User: The target is bacterial NusG, a transcription termination/antitermination protein.

Target sequence: MSEAKWYVVHTYSGYENKVKVDIEKTIENRHLEDQILEVRVPLQEVAELKNGALKQVQKKMFPGYVLLNMVMNDDTWYVVRNTRGVTGFVGPGSKPVPLTEEEMLPLGIKKEEIQVDFAEGDTVVVTGGAWKDTVGVITALNVQKQTATINVELFGRETPVEISFAEIKQM

Starting nanobody, numbered sequentially: DVQLQASGGGSVQAGGSLRLSCVASQNIFEGAALGWYRQVPGSQRERVALIGSVIIMYAGSVEGRFTISRDNAKNSIYLQMNNLKPEDSAVYYCRAYKGRAYWGQGTQVTVSS

A model of the two together, with the target as the first chain:
Amino acid sequence: MSEAKWYVVHTYSGYENKVKVDIEKTIENRHLEDQILEVRVPLQEVAELKNGALKQVQKKMFPGYVLLNMVMNDDTWYVVRNTRGVTGFVGPGSKPVPLTEEEMLPLGIKKEEIQVDFAEGDTVVVTGGAWKDTVGVITALNVQKQTATINVELFGRETPVEISFAEIKQM
Amino acid sequence: DVQLQASGGGSVQAGGSLRLSCVASQNIFEGAALGWYRQVPGSQRERVALIGSVIIMYAGSVEGRFTISRDNAKNSIYLQMNNLKPEDSAVYYCRAYKGRAYWGQGTQVTVSS
């Protein structure tokens, strides 16, 4: 029995969301929910500081590509290949090849987990992002999200902000 | 420890070309997800191009102008940058991911109008 794996299809630029919607409709109409599990347009989150608040915005990571978590067989291949705007599966010789584990991280399918010895009460410095060079004390940790909450001074007030483990270090 | 050495940066006028190279001190590129990233001071590091076993992908801002390639025998990856624009000015970093991330020290690209 084949298991679902992650595949990449190429689309015409600007067709990514239409392809996603059309495949999702076809999944529903043909009852393929157990075989085509997810259709994803690759996005990255970019943190922006707007009006004194940290805001996450989404940007297309790679235009012209759509990611699919699917069982590969003749029926699922045909559905995907025949969707308007799809030009083909990514892979050598036009053969669909599933993504490697190493490729899943930069595409946002898997998150990098950072092993840390941080604890509440530790003093840390922010090494990147909107809060770079800020020093603060950890008030909470979220290992699942890979973030720490630190208090920073904003407009004369102590304000909790959530910072990725990758952007802090102990002092 | 594995070191990545990026080179090939420099100053060029708009419309010009540069070729970046990144060499690893050990053979880690086979089976790795490899890429070029760039950063303007005060901004987050931006993904520019990726090359892996399956994928070759480009950011929309560089599609059609930049080409990523690799030579596993030389432990090297390259970024050919054509038709450069002032907004391409940044420090460019190579990255290899194989079990963990390895980063190069960066090479400066400056494009004048």

Model: All structures and binding effects here are computed, not measured.

User: In the binder's CDR2, Leu50 touches target Phe62 and Pro106, and Ile55 touches Glu103 and Leu107. Is the mutant with leucine 50 to valine and isoleucine 55 to tyrosine a stronger or weaker binder?

Model: Much weaker, by prediction, with no reliable placement. Valine may fall short or tyrosine may crowd the interface; their effects can't be separated.

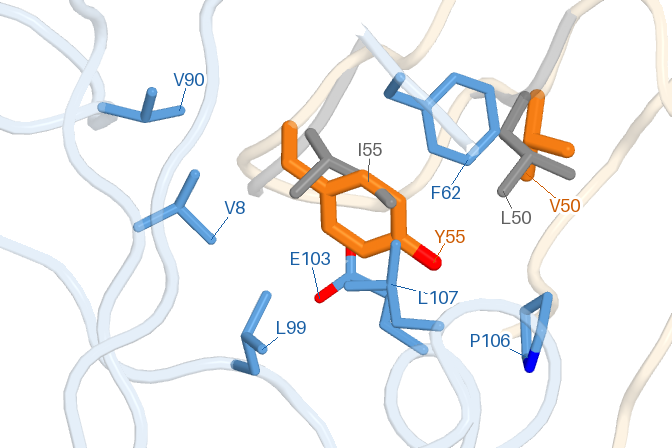
Leucine 50 to valine and isoleucine 55 to tyrosine, overlaid near target Phe62, Glu103 and Leu107, with old side chains gray, new ones orange and the target blue. These views use one predicted model apiece and draw its polar contacts as dashes; the text counts only contacts that most of the models share.

User: Does glycine 52 to leucine improve binding? This CDR2 glycine only grazes target Glu103.

Model: No, predicted binding stays about the same. Leucine rests against target Glu103 and Leu107, but binder Ala33 and Val54 lose Glu103, perhaps cancelling the gain. The starting design remains the current lead.

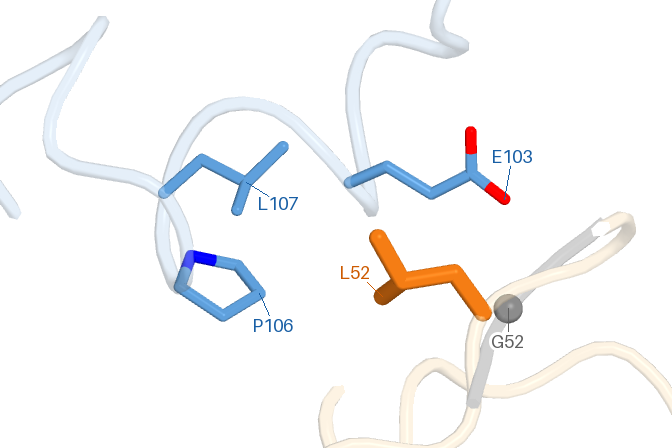
Glycine 52 to leucine, beside target Glu103, Pro106 and Leu107.

User: Tyr97 in CDR3 lies against target Glu102 and Leu105. Does tyrosine 97 to lysine, with leucine 50 to glycine at the Phe62 contact, leave affinity intact?

Model: No, predicted affinity drops sharply, and no convincing complex forms. Both changes probably remove useful nonpolar surface.

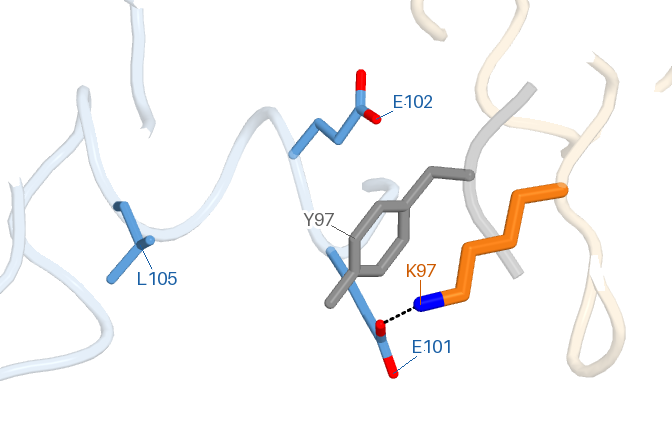
Tyrosine 97 to lysine, near target Glu102 and Leu105.

User: Ala33 in CDR1 meets target Glu102 and Glu103. Does alanine 33 to isoleucine make the association less stable?

Model: Yes, far less stable in the model, which finds no dependable pose. There is probably too little room against this helix for a branched side chain.

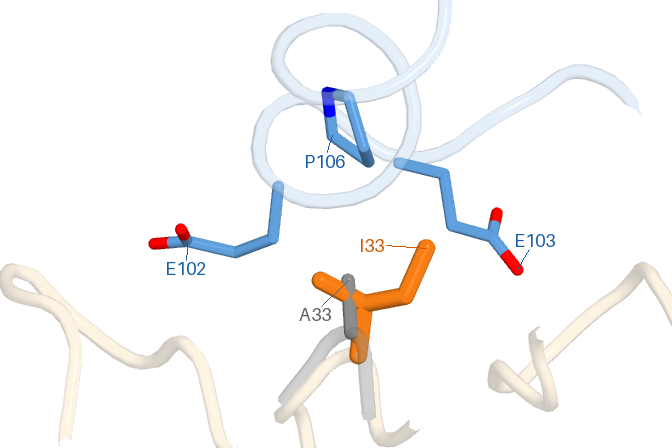
Alanine 33 to isoleucine, near target Glu102, Glu103 and Pro106.

User: Suppose leucine 34 to valine and serine 53 to alanine are introduced. Leu34 in CDR1 has no steady target contact, while Ser53 in CDR2 hydrogen-bonds to target Glu103 through its backbone. What happens?

Model: Binding is predicted to improve, making this the current lead. Val34 stays off the interface and Ala53 keeps the bond, which needs no hydroxyl. A few contacts disappear, including binder Gly99's bond to target Glu102, so the contacts don't explain the gain.

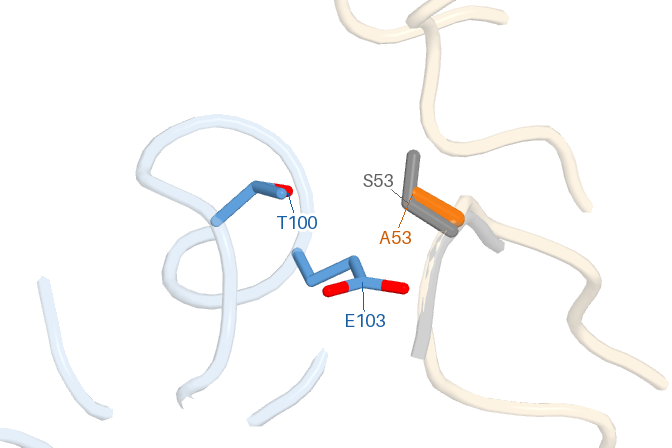
Serine 53 to alanine, beside target Thr100 and Glu103.

User: Arg95 in CDR3 forms a salt bridge with target Glu112. By your best estimate, does arginine 95 to isoleucine strengthen, weaken or preserve binding?

Model: It strengthens it, by this estimate, and is carried forward. Isoleucine makes no lasting contact, but binder Arg100 now meets Glu112, and binder Ile56 gains a backbone hydrogen bond to target Tyr65. The bridge may have been worth little, as exposed ones often are.

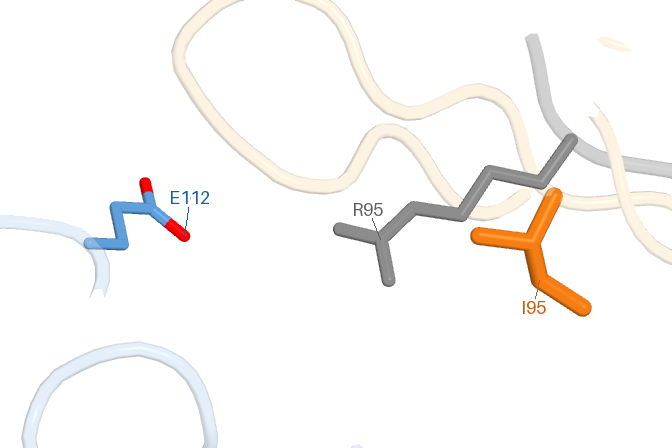
Arginine 95 to isoleucine, near target Glu112.

User: Val54 in CDR2 touches target Val97, Leu99 and Glu103, while Gly52 skims Glu103. Does combining valine 54 to tyrosine with glycine 52 to leucine give a stronger or weaker binder?

Model: A much stronger one, by prediction, and the new current lead. The pose shifts: Tyr54 lies against target Gly91, Pro92 and Val97, Leu52 meets Glu103 and Leu107, and binder Ile55 moves to Tyr65 and Val90. A flat ring plausibly suits the glycine–proline loop. Leu52 alone was neutral earlier, suggesting that tyrosine or the pairing matters.

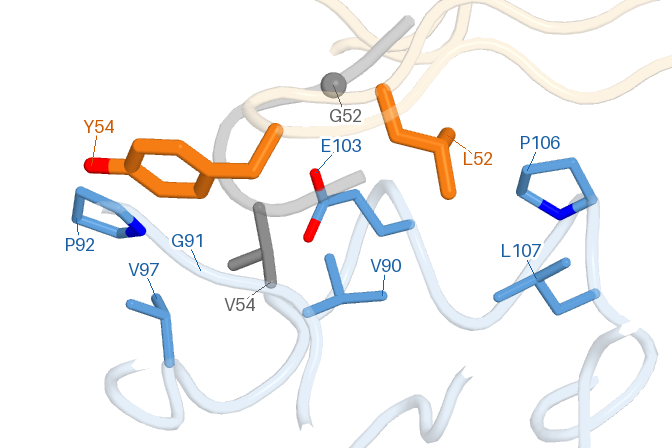
Valine 54 to tyrosine and glycine 52 to leucine, among target Pro92, Val97, Glu103 and Leu107.

User: In the current lead, CDR3's Gly99 again has its backbone bond to target Glu102. Does glycine 99 to leucine improve binding?

Model: No, it is predicted to bind far worse. The bond is lost and leucine only brushes Glu102. The loop may need a backbone shape that glycine adopts more easily.

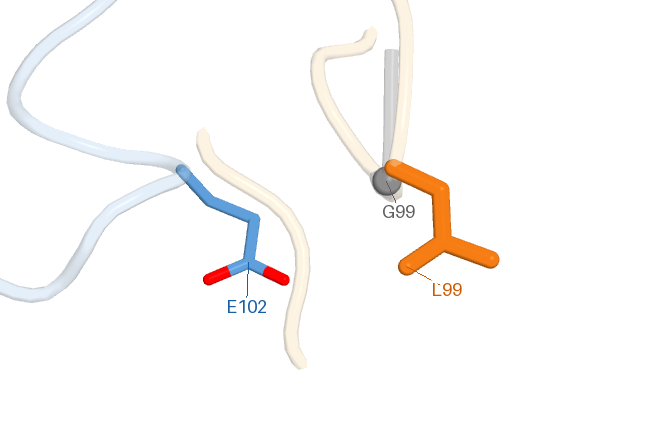
Glycine 99 to leucine, beside target Glu102.

User: Tyr54 covers the target's Pro92 loop, and Ile55 touches Tyr65 and Val90. Do tyrosine 54 to glutamate and isoleucine 55 to valine leave affinity intact?

Model: No, computed affinity falls steeply, with no trustworthy pose. A charge probably suits that nonpolar patch poorly, though this pair alone can't assign blame.

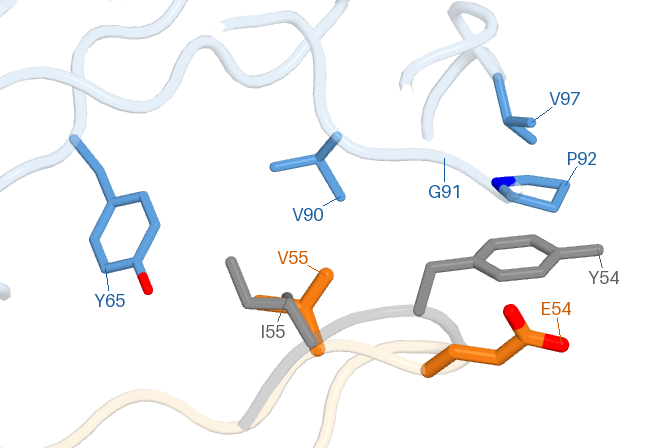
Tyrosine 54 to glutamate and isoleucine 55 to valine, overlaid near target Tyr65, Val90 and Pro92.

User: Met57 in CDR2 contacts target Phe62, Tyr65 and Leu107, and Tyr97 contacts Glu102, Leu105 and Pro106. Do methionine 57 to alanine and tyrosine 97 to valine destabilize the association?

Model: Yes, greatly, in the prediction, and no clear binding mode remains. Either smaller side chain could leave hydrophobic target surface uncovered.

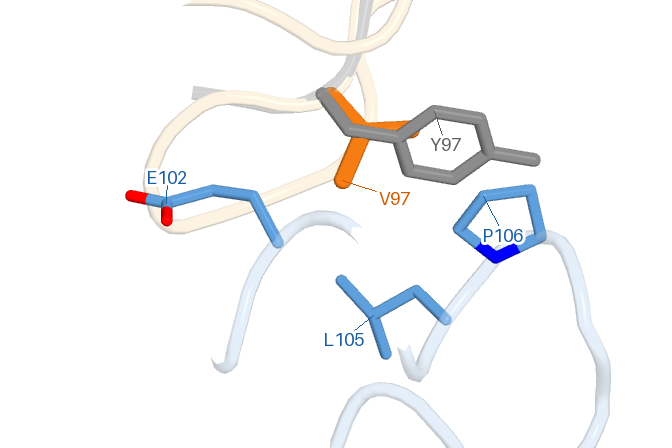
Tyrosine 97 to valine, overlaid near target Glu102, Leu105 and Pro106.

User: Suppose we take leucine 52 to glycine and tyrosine 54 to glutamate, replacing the residues against target Leu107 and Pro92. What happens?

Model: Binding is expected to weaken greatly. The nanobody lands differently, with both positions merely grazing target Met171. Losing both nonpolar side chains probably leaves too little to hold CDR2 in place.

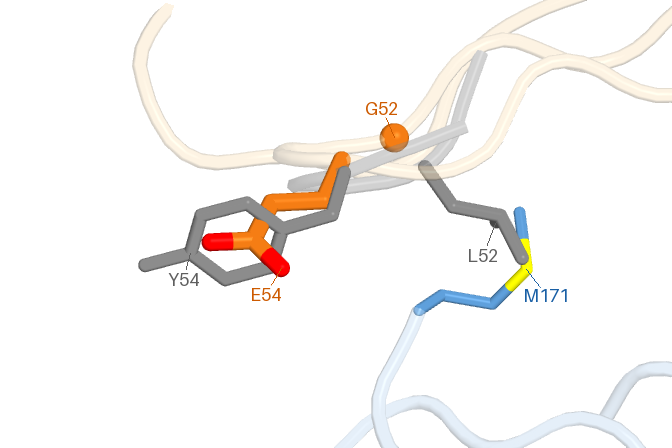
Leucine 52 to glycine and tyrosine 54 to glutamate, overlaid near target Met171.

User: Leu50 sits on target Phe62 and Pro106, and Leu52 on Glu103 and Leu107. What is your estimate for leucine 50 to phenylalanine with leucine 52 to aspartate?

Model: Binding weakens severely, by this estimate, and the placement becomes uncertain. Aspartate may be repelled by Glu103, or phenylalanine may be too bulky.

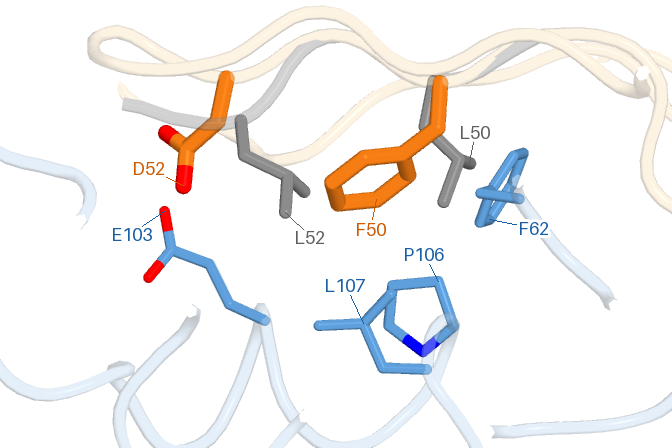
Leucine 50 to phenylalanine and leucine 52 to aspartate, overlaid near target Phe62, Glu103 and Leu107.

User: With isoleucine 55 to valine alone, at the contact with target Tyr65 and Val90, is the mutant stronger or weaker than the current lead?

Model: Stronger, as modelled, so it takes over. Valine keeps both contacts, and binder Met57 gains target Val8, perhaps because the smaller neighbor lets the loop settle closer. This also implicates Glu54 in the earlier mutant containing Val55.

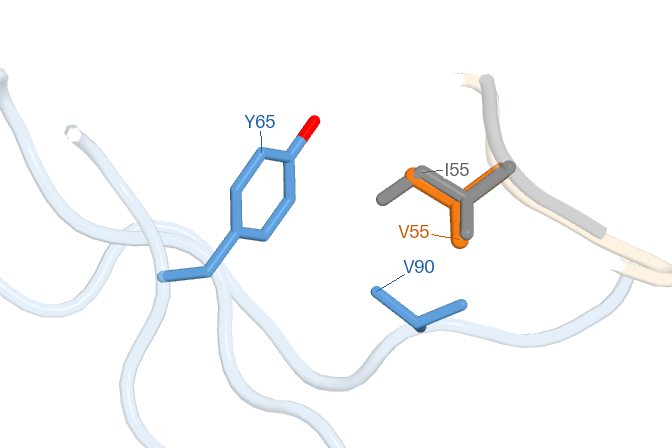
Isoleucine 55 to valine, beside target Tyr65 and Val90.

User: Does leucine 52 to isoleucine, against target Glu103 and Leu107, make it bind better?

Model: No, predicted binding is much worse, without a credible pose. Isoleucine branches next to the backbone, where it may clash or distort the loop in a way glycine and leucine don't.

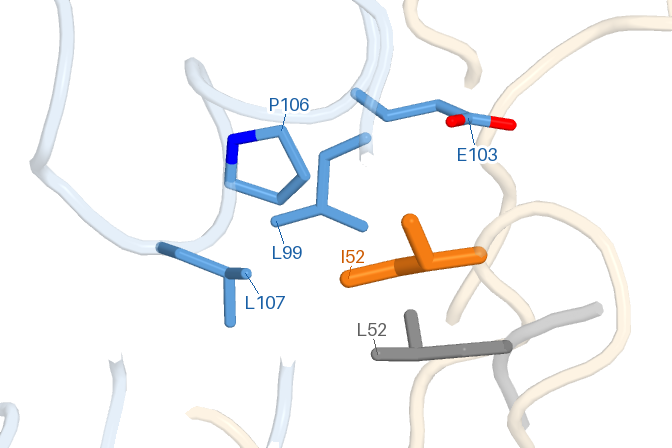
Leucine 52 to isoleucine, near target Glu103, Pro106 and Leu107.

User: Ala53's backbone bonds to target Glu103. Does alanine 53 to glutamate leave affinity intact?

Model: No, modelled affinity drops heavily. The pose shifts, Glu53 ends up against target Pro63, and framework Ser43 loses its hydrogen bond to target Gln56. Repulsion from Glu103 is a likely cause.

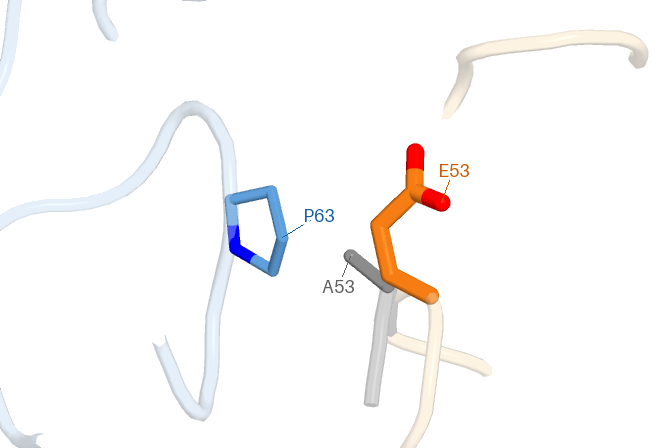
Alanine 53 to glutamate, overlaid near target Pro63.

User: Tyr97 rests on target Glu102, Leu105 and Pro106. Does tyrosine 97 to phenylalanine make the association less stable?

Model: No, predicted stability is about the same. Phenylalanine keeps those contacts, suggesting the ring matters more than the hydroxyl. The current lead keeps tyrosine.

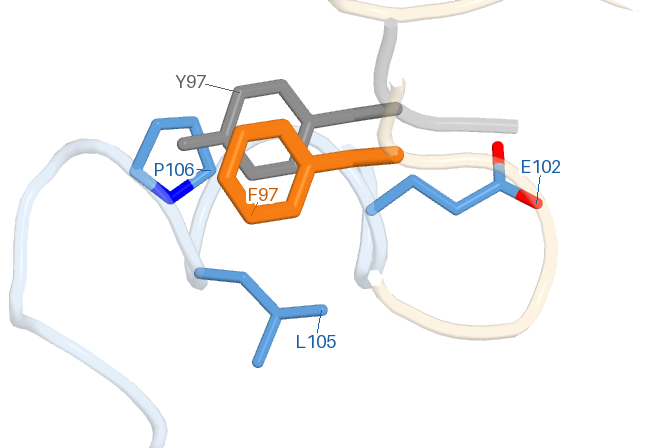
Tyrosine 97 to phenylalanine, beside target Glu102, Leu105 and Pro106.

User: Which design is best overall, and what does this target want?

Model: The best carries Val34, Leu52, Ala53, Tyr54, Val55 and Ile95. It has a confidently modelled interface and is predicted to bind far better than the start.

Final sequence: DVQLQASGGGSVQAGGSLRLSCVASQNIFEGAAVGWYRQVPGSQRERVALILAYVIMYAGSVEGRFTISRDNAKNSIYLQMNNLKPEDSAVYYCIAYKGRAYWGQGTQVTVSS

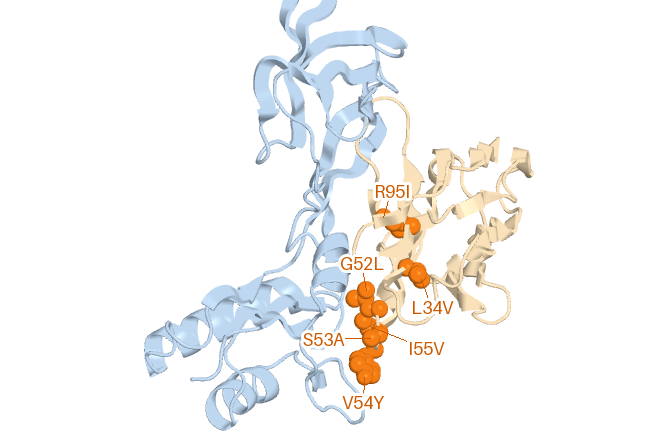
The final complex, with the target pale blue, the binder pale orange and changed side chains as orange spheres.

The predictions favor a largely nonpolar CDR2: Leu52 against target Glu103 and Leu107, Tyr54 over the Pro92 loop, and compact Val55 against Tyr65 and Val90. Binder Leu50 and Met57 cover target Phe62 and look worth keeping, though neither was changed alone. Framework Arg47 adds hydrogen bonds to target Gln44 and Pro106.

Along the target's Glu102–Leu107 helix, they favor an aromatic ring at binder position 97 and small residues at 33, 53 and 99, the latter two bonding through their backbones. The salt bridge from position 95 appears dispensable. They argue against bulk at 33 or 99, isoleucine at 52, and acidic side chains at 53, probably 54 and possibly 52.